The target is a bacterial SGNH hydrolase-type esterase domain-containing protein.

Target sequence: MLFVGDSITDFFGRAGRGRDVWMRDFAPLKAANFGISGDTTQDVLWRMRNGELAGFQAKLIILMLGTNNIGRNANADIAAGNAAIVAEFRKRQPQAKVLLLGVFPRGADPASPARAAIREINAELAKLADGTSVHYLDIASAFLDGEGKLRDGAMVDGLHPGPAGYAMWSDAIRSTVWRLMK

Starting minibinder sequence: MTEEEILEVLIEDARGGAEYLGLSEEELEKITKELYEKNKKKIEEFYDKSKGNIKDVIALFRAFLFSYLQNQ

Backbone model:
Amino acid sequence: MLFVGDSITDFFGRAGRGRDVWMRDFAPLKAANFGISGDTTQDVLWRMRNGELAGFQAKLIILMLGTNNIGRNANADIAAGNAAIVAEFRKRQPQAKVLLLGVFPRGADPASPARAAIREINAELAKLADGTSVHYLDIASAFLDGEGKLRDGAMVDGLHPGPAGYAMWSDAIRSTVWRLMK
Amino acid sequence: MTEEEILEVLIEDARGGAEYLGLSEEELEKITKELYEKNKKKIEEFYDKSKGNIKDVIALFRAFLFSYLQNQ
């Protein structure tokens, strides 16, 4: 089982962030954390094409990526970057299931340009699911209240989950992970 | 970066994962040094391909560590 992404994924292993949840829920599954802080879709795609997927076999690859591209690249290009990465997973790890997550909500204001960009990107990401090898899940509602604002403790700075946020993440994907790890 | 500097960065990144890998920091450092020496040529080639991007070398090395642990 493999997590791929940016700082949000990287911090799943960090004390005071996701480490307690990781130790409880993902360490028993022998999960590896391939999150690298600051990564864009271009950074991840380059690594995947240049050897990072060699020498092992994963049953499940979980991808959450694109927030570092917002405001730097067109939303369609961010979605295309994720599509290219998913294609690379399928090429290099053909026996792995892919769980593509929608980009997580950021900022308190549901009407912000960042929230609008995320909705547009996620609408395109959802189209990548094929129901067999590639699965899509948007867990944004796990982090949001009924008004679309961030729940207390979900994101410590409006972007990076706190300990409660990583627990919300794990809870939101648990049944899907169980099904896909079979 | 020198070879010694690269290795120190890889050990430090691996230490962040020692607890959830079920290894002591000493065991993880030893494994990191052994994997570095075994894969030194590949690491040097990758460092050059990445135009000296240490983040890409860290990412590649996490894959070496995962491969090693999967084959124990």

All structures and effects on binding are computed predictions, untested by experiment.

## Variant 1

The K55R/A59L/R62A/F66L variant is predicted to bind far less strongly than the starting design, which remains the reference. No reliable pose emerges. Alanine cannot reproduce binder R62's salt bridge to target D10 or its hydrogen bonds to the target backbone, and L59 may crowd target I36 and R47, but neither effect is isolated.

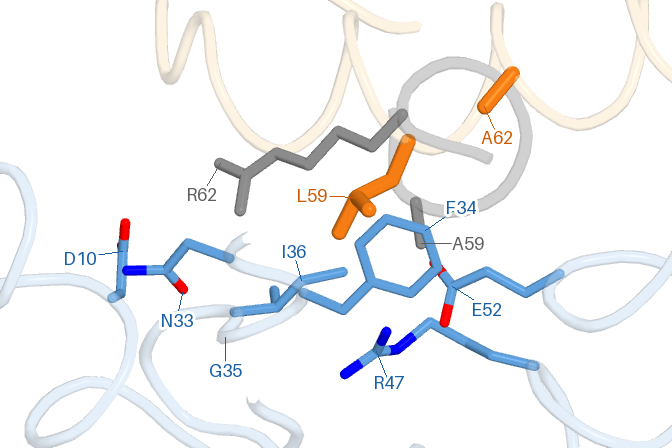
A59L and R62A (old side chains gray, new orange) near target D10, N33, I36 and R47 (blue). Here and below, any dashes link polar atoms that lie close in one sampled model; only those that persist from model to model count as bonds in the text.

## Variant 2

Set against the reference, S50A is about equal in predicted binding and is not kept. Alanine rests against target W46 as serine does, suggesting that the hydroxyl is dispensable. Binder K49 gains a hydrogen bond to target N50 without evident benefit.

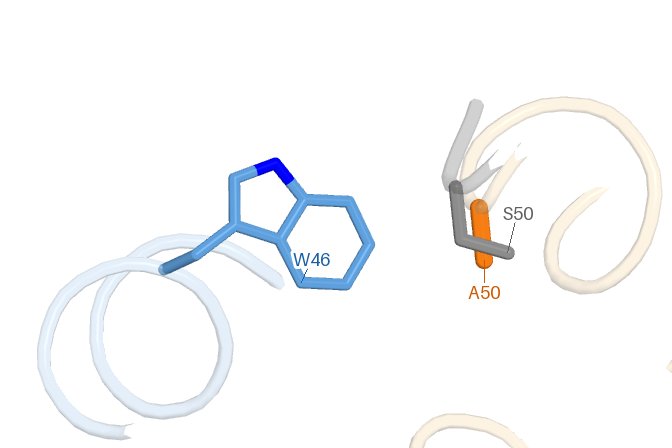
S50A beside target W46.

## Variant 3

With F66L, predicted binding improves, and this variant becomes the reference. Like phenylalanine, leucine contacts target A32, F34 and F56. Binder A63 now reaches target F56, and binder K49 again bonds to target N50. The smaller side chain may fit this hydrophobic patch better, although the contacts do not settle the cause.

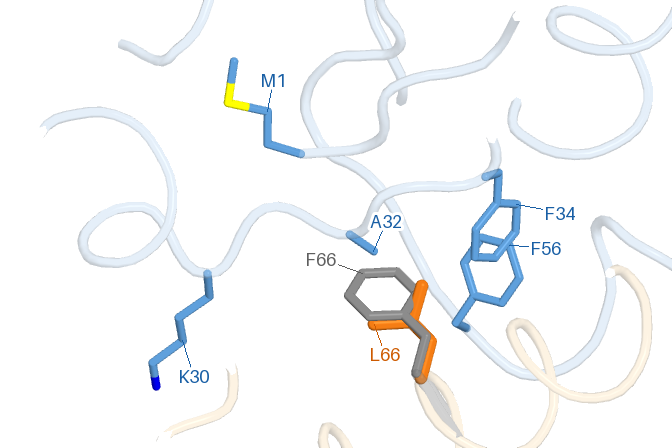
F66L near target A32, F34 and F56.

## Variant 4

The modeled hold of G17S/E19M/L21Y is about as firm as that of the reference, which stays. Binder M19 loses glutamate's salt bridge to target R19, S17 only grazes that arginine, and Y21 makes no lasting contact. Binder A63 also leaves target F56. These losses appear tolerable or compensated.

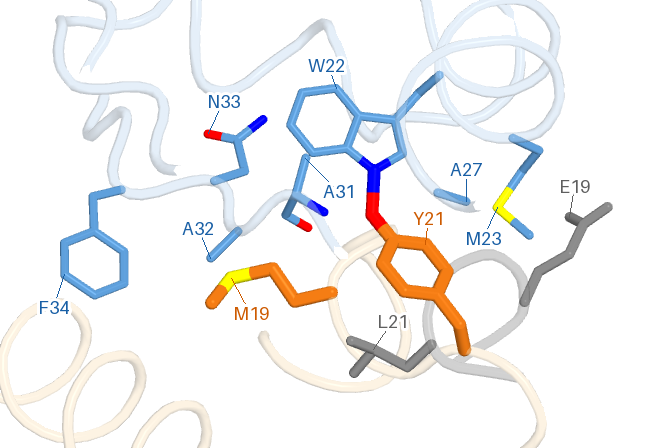
E19M and L21Y near target W22, M23 and A27, with the old binder superimposed on the new pose.

## Variant 5

A binder carrying G16E/S50M/K55Q/A59H is expected to be a far looser partner and is discarded. It cannot be placed reliably. In the reference, binder K55 contacts target I36 and the S37 backbone, while binder A59 lies against target I36 and R47. As in variant 1, added bulk at position 59 is a plausible cause.

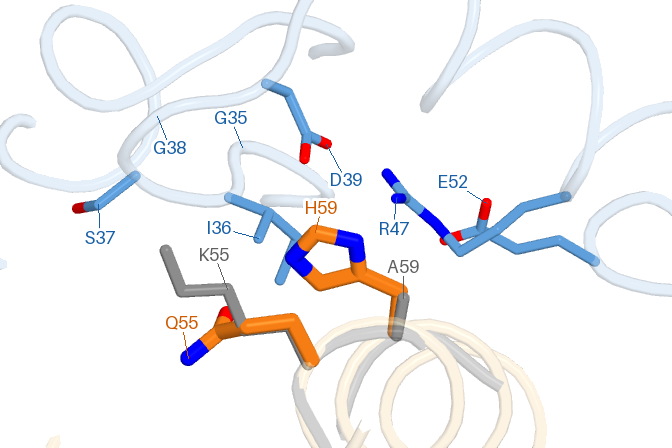
A59H and K55Q near target I36, S37 and R47, with the variant superimposed on the earlier pose.

## Variant 6

Introducing G17S/A59G/R62K increases predicted affinity, and all three substitutions enter the reference. Binder G59 only brushes target I36, R47 and E52. Binder K62 gives up arginine's bonds to target D10 and G35, keeps the N33 backbone bond and F34 contact, and adds I36. Binder S17 makes no stable contact. Removing the methyl group at 59 may let helix 3 settle more comfortably, but the contributions cannot be separated.

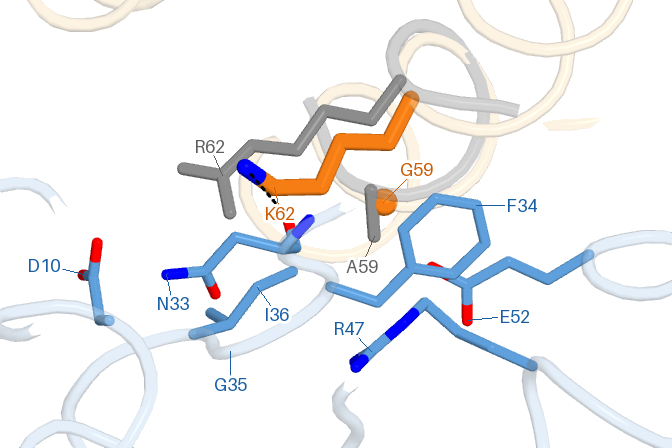
R62K and A59G near target D10, N33, F34, I36 and R47.

## Variant 7

The D56R/K62R/L66K variant is computed to bind less strongly than the reference and is dropped. Binder R56 forms salt bridges with target D39 and D43, but replaces attraction to target R47 with a nearby like charge. Binder K66 bonds to the target K30 backbone while bringing charge to the hydrophobic patch. These costs may outweigh the gains, including binder R62's restored bridge to target D10.

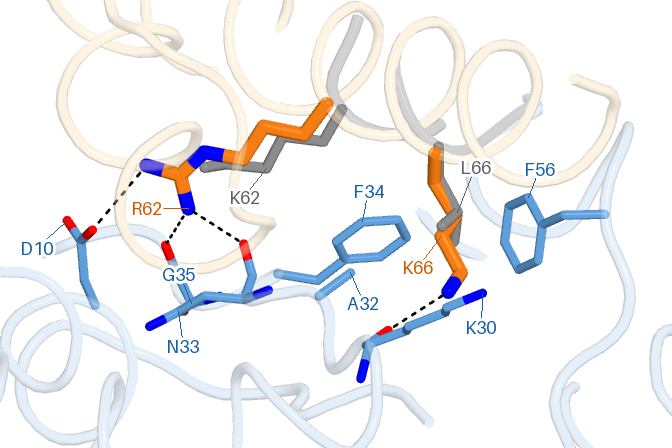
K62R and L66K near target D10, K30, F34 and F56.

## Variant 8

Y20M/S50V/K62N is far inferior to the reference in predicted binding and is not retained. Binder M20 and V50 preserve their predecessors' contacts, but N62 loses the target N33 backbone and I36, and scarcely reaches F34. Binder D56 also stops packing against target W46 and R47. Asparagine may be too short to anchor helix 3.

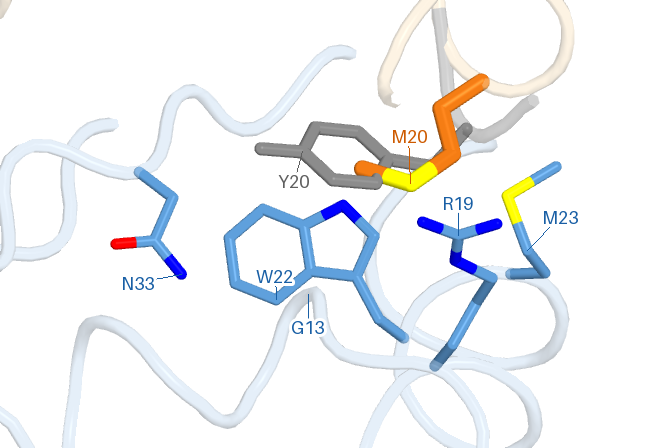
Y20M near target G13, W22 and M23.

## Variant 9

If S67A is introduced, the prediction is essentially no change in binding, so serine stays. Alanine still lies against target G55 but loses the hydrogen bond to its backbone, which therefore seems to contribute little.

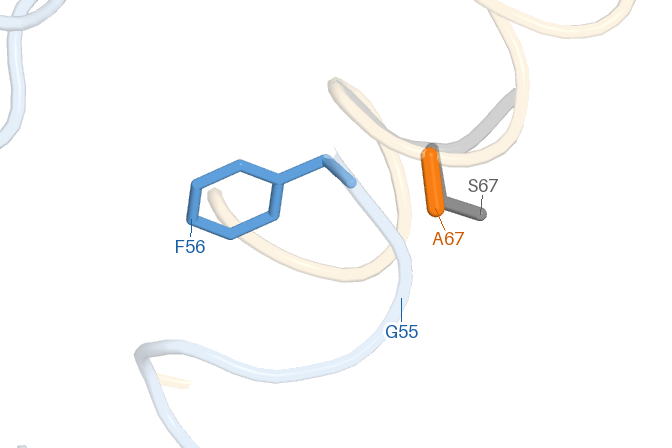
S67A beside target G55 and F56.

## Variant 10

Judged against the reference, K49L/K55D/G59H has a far looser modeled hold and is set aside. No dependable pose is found. The substitutions remove lysines that hydrogen-bond to target N50 and S37, and again enlarge binder position 59. Either change could matter.

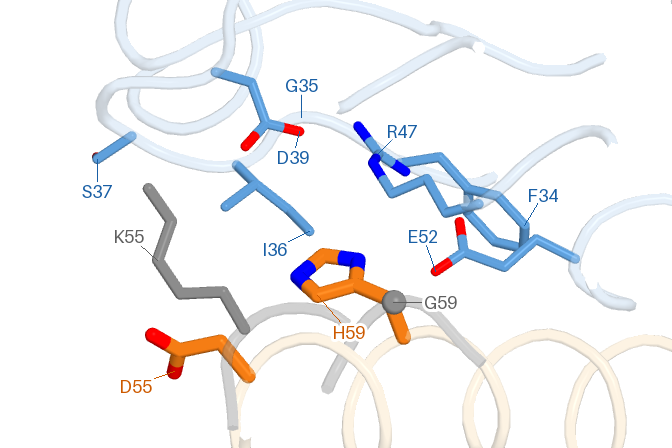
G59H and K55D near target I36, S37, D39 and R47.

## Variant 11

With Y20F, the binder is expected to be an essentially unchanged partner, and the reference stands. Phenylalanine keeps tyrosine's contacts from helix 1 to target G13, W22 and M23 and adds R19, so the hydroxyl appears unnecessary.

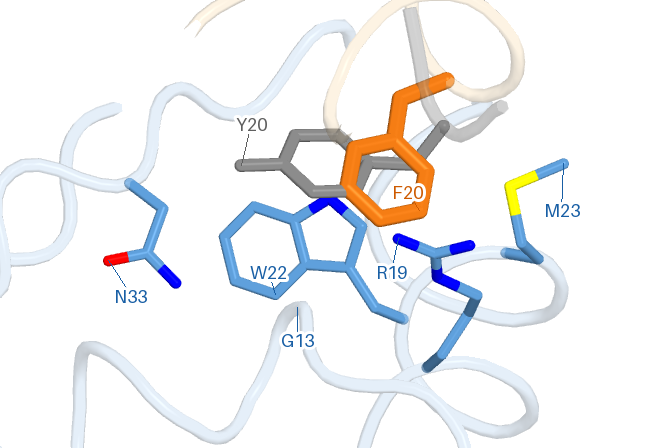
Y20F near target G13, R19, W22 and M23.

## Variant 12

Introducing K49T/S50R/D56A/L60M greatly decreases predicted affinity, and none is kept. Binder T49 loses target W46 and N50, while binder A56 loses the salt bridge to target R47 and only skims W46. Binder R50 still meets that tryptophan, but M60 has no persistent contact. Weakened packing and charge pairing around target W46 and R47 probably contribute.

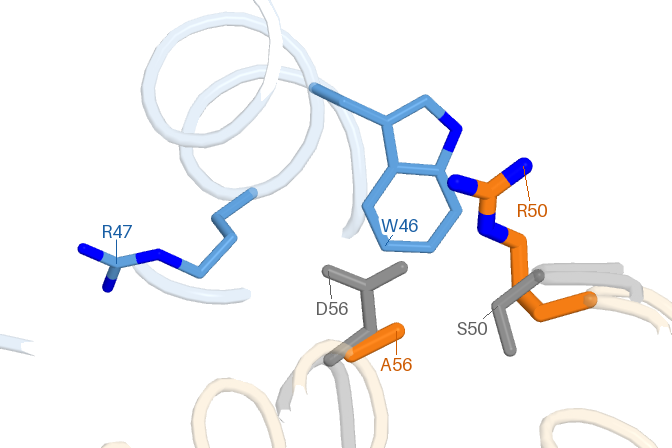
D56A and S50R beside target W46 and R47.

## Variant 13

The Y20F/K55M/G59K variant is predicted to bind far less strongly than the reference and is discarded. Binder K59 gains hydrogen bonds to the target backbone at N33 and G35, but binder M55 loses the bond to target S37. Binder D56 and E19 lose their salt bridges to target R47 and R19, respectively. A long side chain at 59 may displace better interactions than it creates.

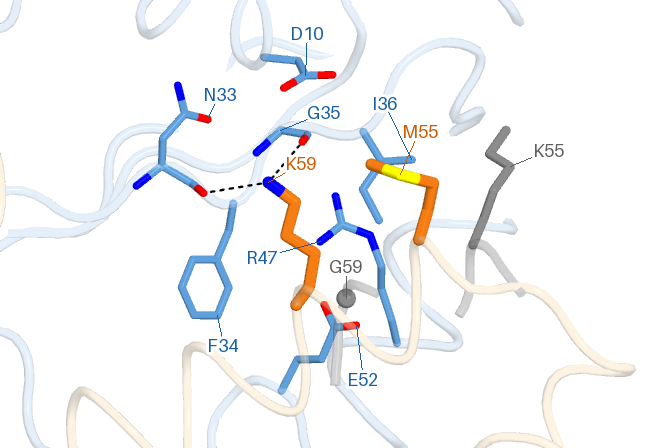
G59K and K55M near target N33, G35, I36 and R47.

## Variant 14

Compared with the reference, D56F/A63G/Q70N shows much inferior computed binding and is dropped. Binder F56 contacts target D43, W46 and R47 but cannot form aspartate's salt bridge. Binder G63 and N70 retain only marginal contact around target F56, and the bond to the target Q57 backbone disappears. Both lost charge pairing and thinner packing may contribute.

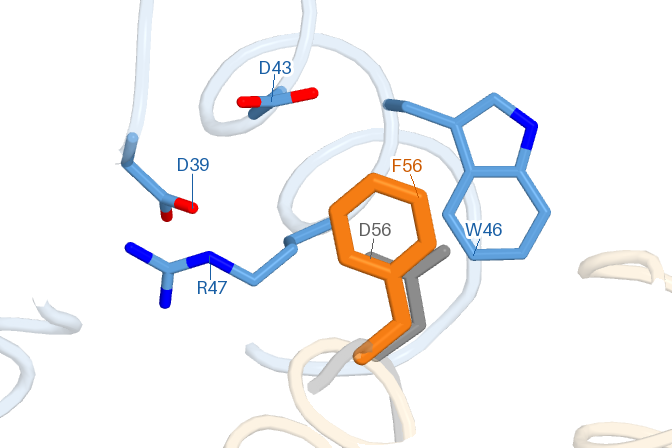
D56F near target D43, W46 and R47.

## Variant 15

For Y20F/K55R/D56L, the predicted result is severely impaired binding, so the reference stays. Binder L56 touches target R47 without a salt bridge and leaves W46. Binder R55 and G16 lack the earlier hydrogen bonds to target S37 and R19, respectively. Because Y20F alone is neutral, positions 55 and 56 are the likelier causes.

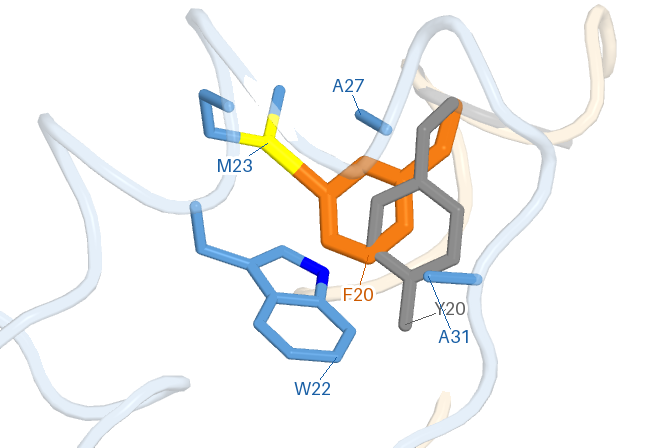
Y20F near target W22 and M23, with the old binder superimposed on the new pose.

## Variant 16

The modeled hold of G16E/Y20T/G52N/L60Y is firmer than that of the reference, and all four substitutions are kept. Binder Y60 packs against target G51, which leucine only grazes. Binder T20 retains tyrosine's contacts and adds target R19, to which binder E16 preserves a backbone hydrogen bond. Binder N52, in a loop, makes no stable contact, and A63 loses target F34. The added packing may explain the gain, although no substitution is isolated.

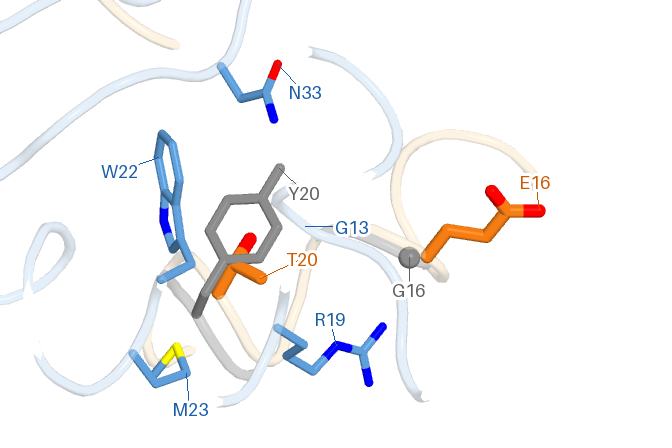
Y20T and G16E near target G13, R19, W22 and M23.

## Final design and target preferences

Variant 16 is the best design overall and is predicted to bind far better than the start. It carries G16E, G17S, Y20T, G52N, A59G, L60Y, R62K and F66L.

Final sequence: MTEEEILEVLIEDARESAETLGLSEEELEKITKELYEKNKKKIEEFYDKSKNNIKDVIGYFKAFLLSYLQNQ

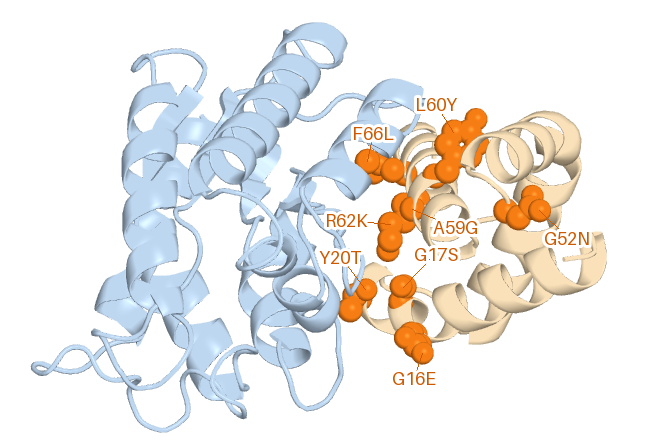
The final complex, with the target pale blue, the binder pale orange and side chains that differ from the start as orange spheres.

The predictions favor an interface centered on binder helix 3. Leucine at 66 suits the hydrophobic patch of target A32, F34 and F56, and is the only gain traced to a single substitution. Combined substitutions suggest aspartate at 56 to pair with target R47, a minimal residue at 59, and a long, positive side chain at 62, preferably lysine, to reach the target N33 backbone. Binder K55, Y60, A63 and Q70 complete this face.

On helix 2, binder F46, K49 and S50 cover target W46. On helix 1, positions 16, 19 and 20 engage target R19, with 20 also meeting target W22 and M23. An aromatic ring at 20 appears optional, as do the hydroxyls at 50 and 67.

The predictions disfavor variants that enlarge binder position 59, replace K55 or D56, or shorten 62 to alanine or asparagine, although each change occurs only alongside others. New polar contacts do not appear to compensate when the pairing of binder D56 with target R47 is lost.